Student: The target is a HEAT repeat domain-containing protein from Heteroscleromorpha, possibly just one domain of it: MCDETISEYIERTYDPSPLRRRRALKELCPCHVRQDIPQIWQRIFQMLGDESGIVRDQALHALGDGSPSHMEAEIVEAAERLYNDPHPDVKKKARRMMNSYRKTGKWNVL

The starting design is a 78-residue minibinder: GLDRELDRVLDALDRVSDEIERAAAERGEPVGQLDPEEVRRLFERVARRFPRRAFRAARRRLRADGIDLRILERAAAR

Co-folded model of the target and the binder:
């Protein structure tokens, strides 16, 4: 199942294919690395700037799905940057996160 | 909902694309030289498993990134 190192998973996120970068992102955050590894979150934040909308969408989903609470400021800032993203799914997710955050203080609504 | 179905279609298309690229690499051929019938069967399996609206939504997202599934759909239609 997960027979590879964190570095190997991160390397896959640099693939020239946006479909493969999206899949690598899903594999990079197996939702089960409980130790809050900064390298993983740093890469996910970088991928919010990916040229491909489906990759940015998956990165935003990963932040909304399991990001640590101590990263609240970074997550809110990222959602604000993506508020008017040209990709319709990214824009919708970012707006949903911001709307929930303003009303309830919660951003994990994706 | 449509968001979950879209996600599953993208996953399935990624796997088919990976299978096609592996087959081409094993034969030393470009992807465009593979047997159109083999390619068609792979895509038919995906198309039969998902609602048509979800497949179209996935195609629109990939088109925005410069990936044009029409080449693969045309191969499947032959």
């Amino acid at each position: 199942m997960c027979d590879e190192t964190i570095s190997e998973y991160i390397e896959r996120t640099y693939d020239p294919s946006p479909l493969r970068r999206r899949r690598a992102l899903k594999e990079l955050c197996p939702c089960h690395v409980r130790q809050d590894i900064p390298q993983i979150w740093q890469r996910i934040f970088q991928m919010l700037g990916d040229e491909s909308g489906i990759v940015r969408d998956q990165a935003l989903h990963a932040l909304g799905d399991g990001s640590p609470s101590h990263m609240e400021a970074e997550i809110v800032e990222a959602a604000e940057r993506l508020y008017n993203d040209p990709h319709p799914d990214v824009k919708k997710k970012a707006r949903r996160m911001m709307n929930s955050y303003r009303k309830t203080g919660k951003w994990n609504v994706l | 909902g449509l968001d979950r179905e879209l996600d599953r279609v993208l996953d399935a298309l990624d796997r088919v694309s990976d299978e096609i690229e592996r087959a081409a690499a094993e034969r030393g051929e470009p992807v465009g030289q593979l047997d159109p019938e083999e390619v068609r069967r792979l895509f038919e399996r995906v198309a039969r498993r998902f609602p048509r609206r979800a497949f179209r939504a996935a195609r629109r997202r990939l088109r925005a990134d410069g990936i044009d599934l029409r080449i693969l759909e045309r191969a499947a239609a032959r």

What is the site like?

Tutor: It is mostly helical. The target presents a basic cluster, R20, R22, R23 and K26, near the nonpolar P18 and L19. It also offers S52, I54, H61, D89 and K93. The binder faces the site mainly with its first and third helices. Every structure and binding effect here is computed, not measured.

Student: Does L69Y impair binding to the target?

Tutor: No, it improves predicted binding. Neither leucine nor tyrosine makes steady contact with the target from this binder loop. Binder D14 gains a salt bridge to target R20, so the effect may be indirect, but the contacts don't show how. The L69Y mutant becomes the current lead.

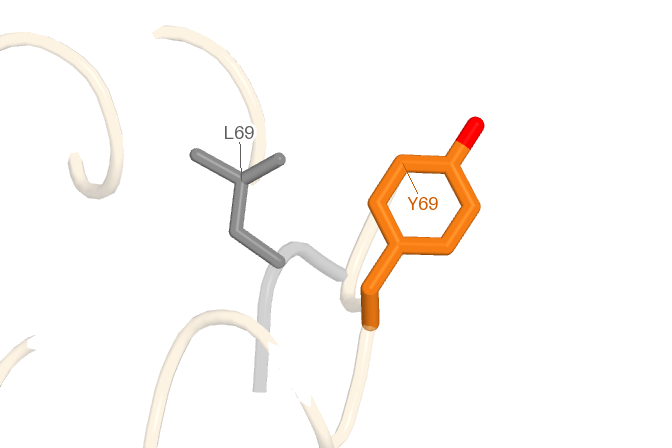
L69Y, with the old side chain gray and the new one orange; target residues would be blue, but none is close enough to draw. These views use one predicted model apiece and draw its polar contacts as dashes; only those that persist from model to model count as bonds in the text.

Student: Give me a call on L62Y: keep, cut, or indifferent?

Tutor: Cut; predicted binding worsens sharply. L62, in the binder's third helix, rests against target L19. With tyrosine, the complex cannot be modelled reliably. A larger ring with a polar tip probably fits poorly where two leucines meet.

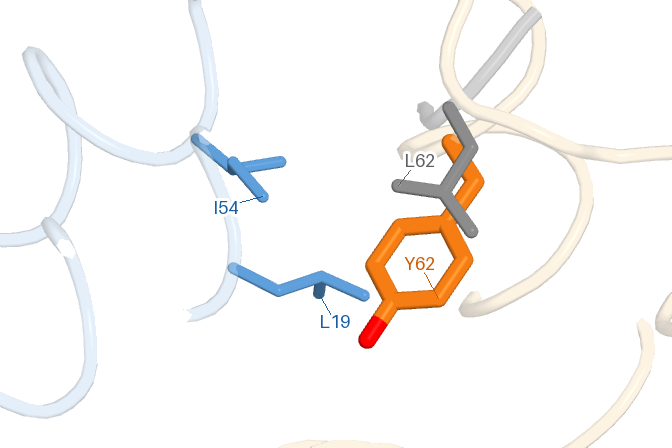
L62Y, shown with target L19 and I54.

Student: For L6P, which way does binding move?

Tutor: Downward: modelled binding deteriorates. L6, in the binder's first helix, only grazes target D89, yet the mutant has no dependable placement. Proline lacks the backbone NH that helical hydrogen bonding uses, so it likely disturbs the helix.

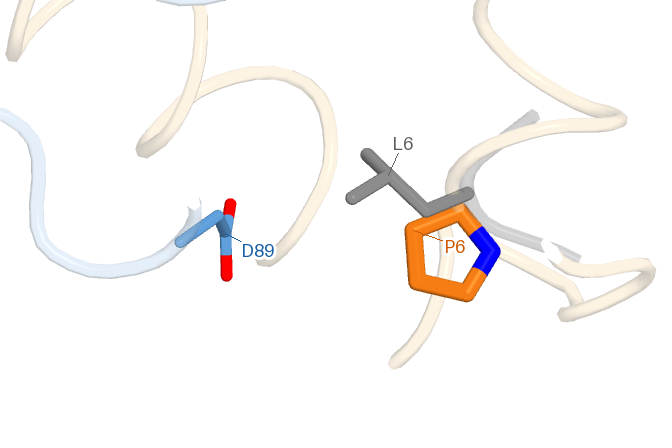
L6P, shown with target D89.

Student: True or false: D18S would cost the binder some of its binding.

Tutor: True, some predicted binding is lost. D18, on the first helix, forms salt bridges with target R20 and R23. Serine is shorter and uncharged, so it cannot replace them, and the mutant's position on the target is uncertain.

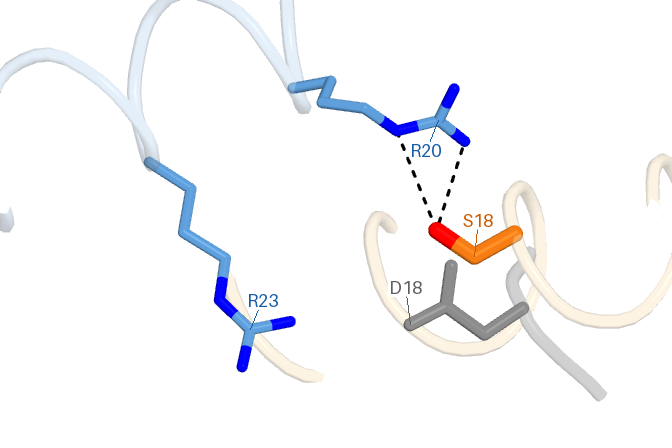
D18S, shown with target R20 and R23.

Student: True or false: D7W strengthens binding.

Tutor: False; computed binding gets much weaker. D7, also on the first helix, makes salt bridges with target R22 and K26, plus a backbone hydrogen bond with R22. Tryptophan yields no trustworthy arrangement of the complex. It removes the charge and adds a bulky ring, and this mutant alone cannot separate those effects.

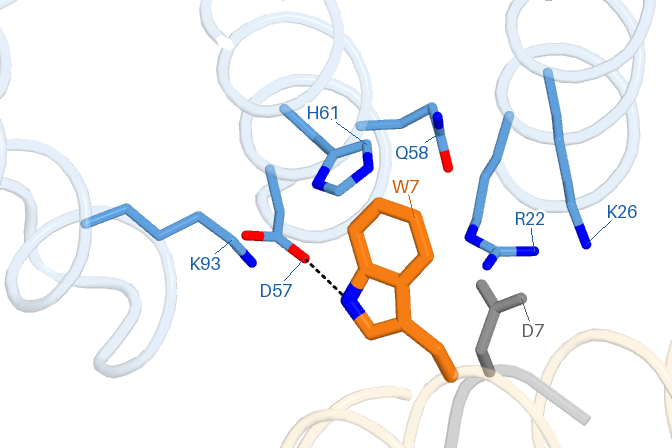
D7W, shown with target R22, K26, D57, Q58, H61 and K93.

Student: Is binding lost with I67Q?

Tutor: Yes, predicted binding declines steeply. I67 lies in a binder loop and leans on target P18. With glutamine, the model cannot place the binder with confidence. A polar amide is presumably a poor partner for proline's nonpolar ring.

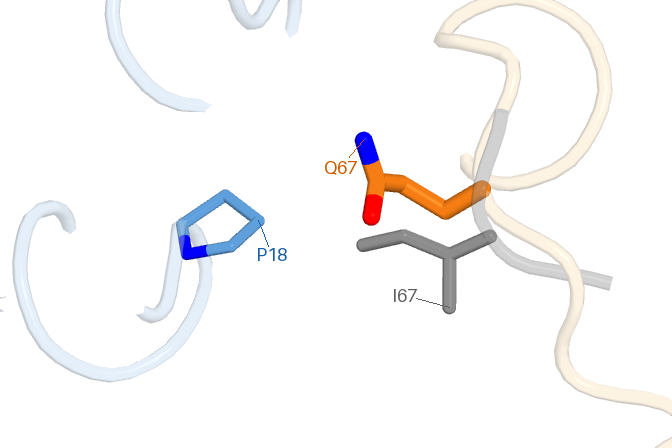
I67Q, shown with target P18.

Student: Does D18W impair binding?

Tutor: Yes, binding is predicted to suffer. The salt bridges to target R20 and R23 are again forfeited, and no reliable pose emerges. Since a small and a large replacement both lose ground, the missing charge is the likelier cause.

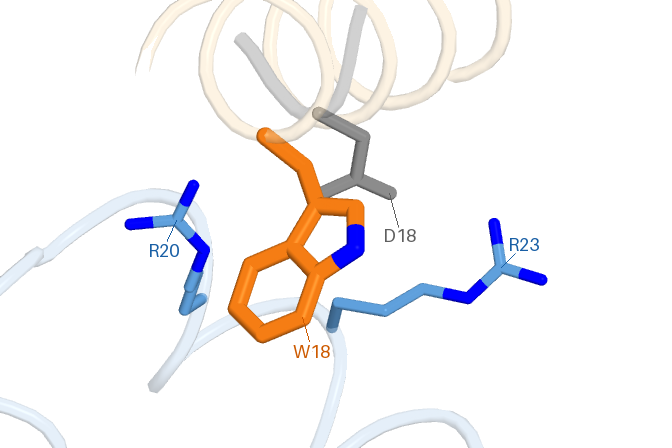
D18W, shown with target R20 and R23.

Student: Keep, cut, or indifferent on D14T?

Tutor: Keep; modelled binding improves. In the first helix, D14 lies against target L19 and R23 and forms salt bridges with R20 and R23. Threonine gives up those bridges but packs against all three residues. Binder S17 gains a hydrogen bond to R20, while binder D18 loses its bridge to that arginine. Threonine's methyl group may suit the leucine and the arginines' hydrocarbon stems. D14T joins the current lead.

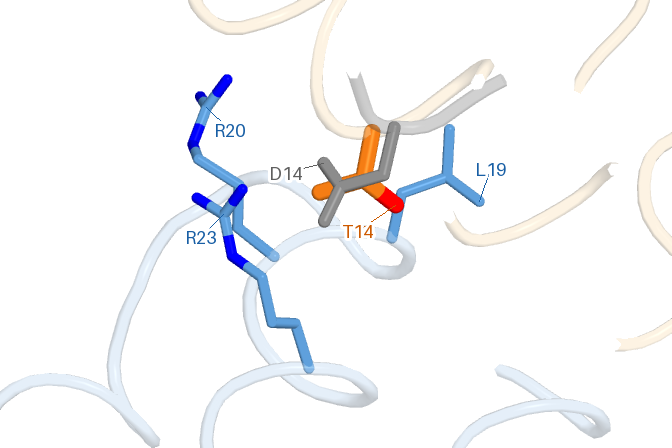
D14T, shown with target L19, R20 and R23.

Student: What direction does binding take with L2H?

Tutor: Upward: predicted binding improves. L2, in the binder's N-terminal loop, just brushes target D89. Histidine instead packs against target H61 and hydrogen-bonds to K93. A ring with polar nitrogens can do both jobs, which plausibly explains the gain. L2H is carried forward.

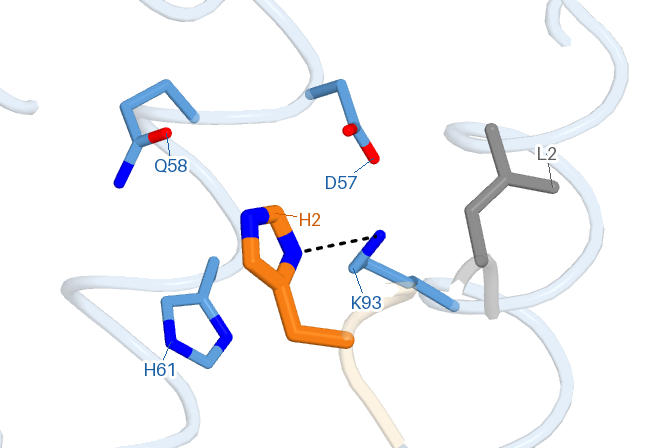
L2H, with the old binder laid onto the new pose, shown with target D57, Q58, H61 and K93.

Student: True or false: G1S would cost the binder some binding.

Tutor: False; computed binding is retained at about the same level. At the binder's tip, glycine's faint contact with target R96 becomes serine's faint contact with H61. Binder R61 gains packing against target H87, and binder H2 loses its hydrogen bond to K93. These shifts may cancel or simply matter little. The current lead keeps G1.

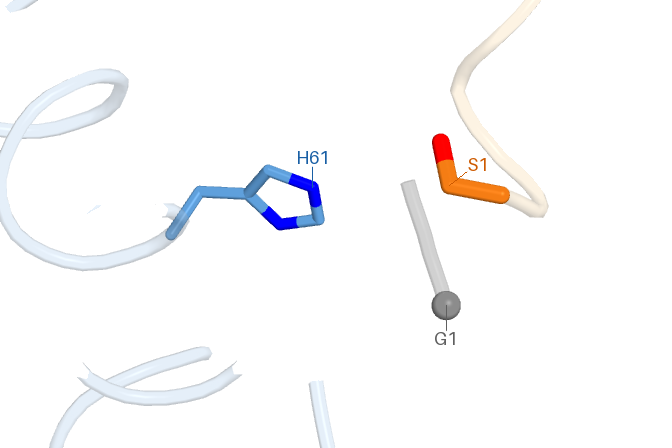
G1S, with the old binder laid onto the new pose, shown with target H61.

Student: True or false: T14D strengthens binding.

Tutor: False; predicted binding gets weaker. Aspartate restores a salt bridge to target R23 and still touches L19 and R23, but loses threonine's packing against R20. Binder S17 also loses a hydrogen bond to R20, though binder R61 picks up target H87. The reversal supports the idea that fit matters more than charge here, so T14 stays.

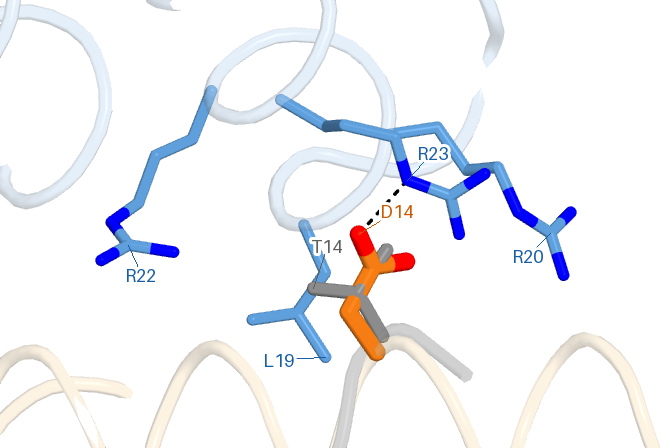
T14D, shown with target L19, R20, R22 and R23.

Student: Is binding lost with D7Q?

Tutor: No, it's essentially preserved in the prediction. Glutamine loses the salt bridges to target R22 and K26, but keeps the backbone hydrogen bond with R22 and adds another hydrogen bond to it. Charge thus seems dispensable here, suggesting that tryptophan's trouble is its bulk or its poorer hydrogen bonding. The current lead retains D7.

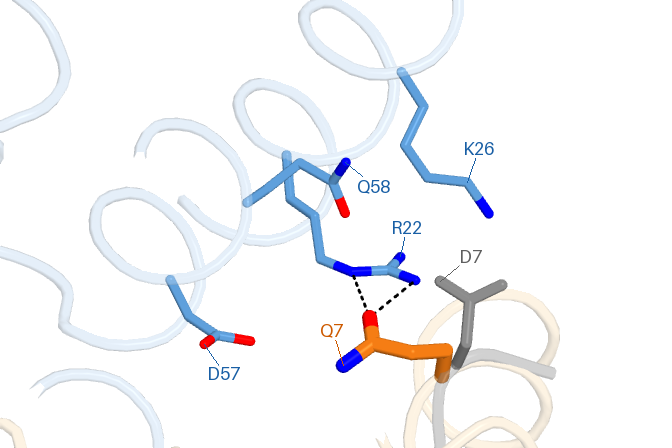
D7Q, shown with target R22, K26, D57 and Q58.

Student: Does S17E in the binder impair binding?

Tutor: No, it improves computed binding. The binder's S17, on the first helix, hydrogen-bonds to target R20, including through the backbone. Glutamate keeps only the backbone bond there, but adds packing against target L19 and a hydrogen bond to the target's own S17. No salt bridge appears for it, so its longer reach may be what helps. S17E enters the current lead.

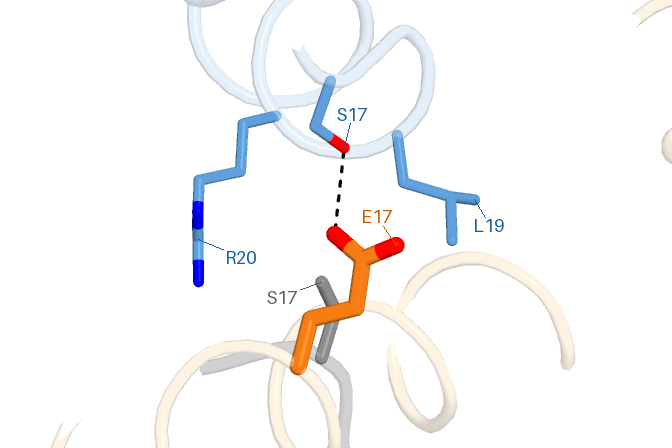
Binder S17E, shown with target S17, L19 and R20.

Student: What's your call on D18A?

Tutor: Cut; predicted binding worsens. In the current lead, D18 bridges both target R20 and R23, whereas alanine makes no lasting contact. Binder D11 picks up a salt bridge to R23 and binder E17 one to R20, but E17's backbone bond and binder E21's packing against R20 disappear. Binder D65 also trades packing on target P18 for a hydrogen bond to the G53 backbone. The neighbours apparently cannot make up for an acid at position 18.

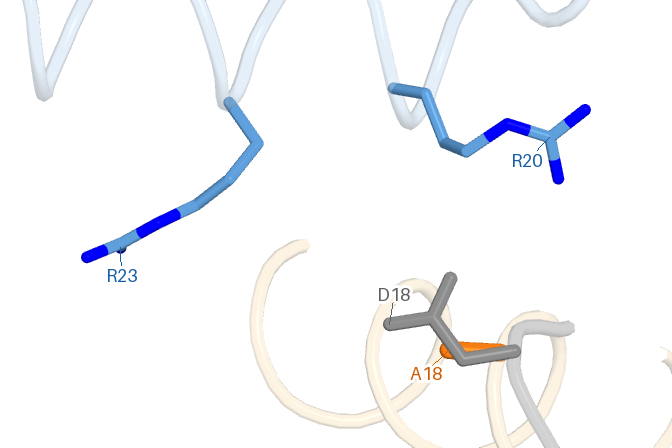
D18A, shown with target R20 and R23.

Student: Which way does binding go with D65Y?

Tutor: Downward: modelled binding deteriorates badly. D65, in the third helix, nestles against target P18 and S52 and hydrogen-bonds to S52. Tyrosine holds no steady contact, and binder L62 loses its packing against target L19. The ring is probably too large for this spot and displaces the neighbouring surface.

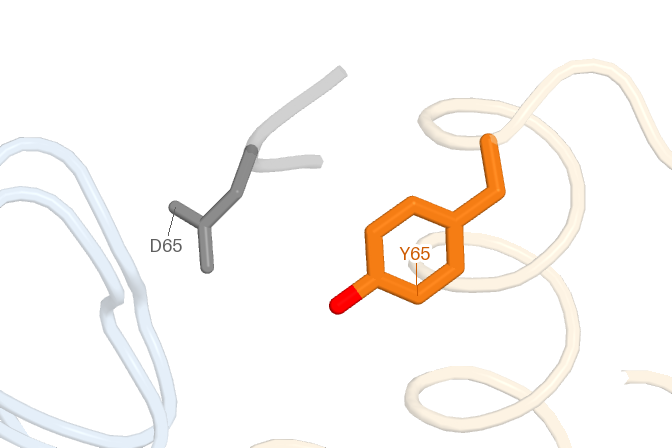
D65Y, with the old binder laid onto the new pose and no target residue close enough to draw.

Student: True or false: G1A would cost the binder some binding.

Tutor: False; predicted binding is retained, with little change. Glycine hardly reaches target R96, and alanine has no steady partner. As with serine, this end position seems to contribute little, and G1 stays.

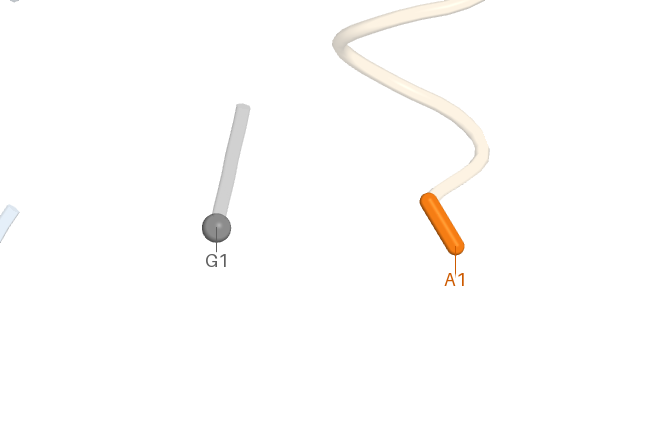
G1A, with the old binder laid onto the new pose and no target residue close enough to draw.

Student: Which design comes out best overall?

Tutor: The L2H/D14T/S17E/L69Y mutant, which has a confidently modelled interface and is predicted to bind far better than the start: GHDRELDRVLDALTRVEDEIERAAAERGEPVGQLDPEEVRRLFERVARRFPRRAFRAARRRLRADGIDYRILERAAAR

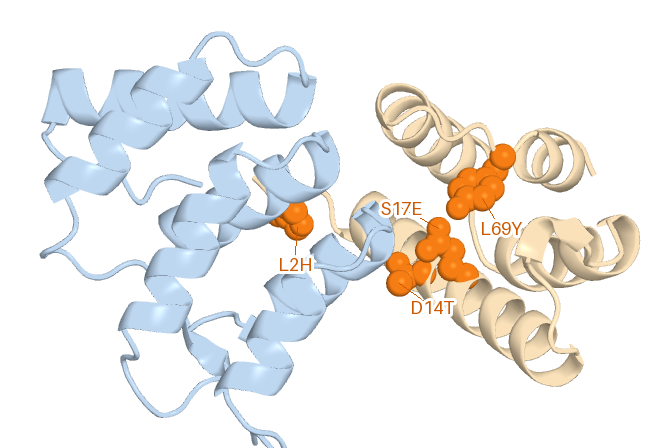
The whole final complex, with the target pale blue, the binder pale orange and the side chains that differ from the start as orange spheres.

Student: So what does this target want from a binder?

Tutor: The predictions favor a first helix that meets the basic cluster with both charge and close fit. Binder D18 and E21 pair with target R20, D18 also with R23, and D7 and D11 with R22 and K26. Position 18 prefers its acid, while position 7 accepts glutamine. Threonine at 14 and glutamate at 17 pack against target L19, as does binder L10, though L10, D11 and E21 are untested by mutation.

Elsewhere, the predictions favor leucine at 62 against target L19, a small hydrogen-bonding aspartate at 65 by S52, nonpolar isoleucine at 67 near P18, and histidine at 2 against H61. Tyrosine at 69 helps for unclear reasons. They disfavor bulky aromatics at 7, 62 and 65, proline at 6, glutamine at 67, uncharged residues at 18, and aspartate in place of threonine at 14.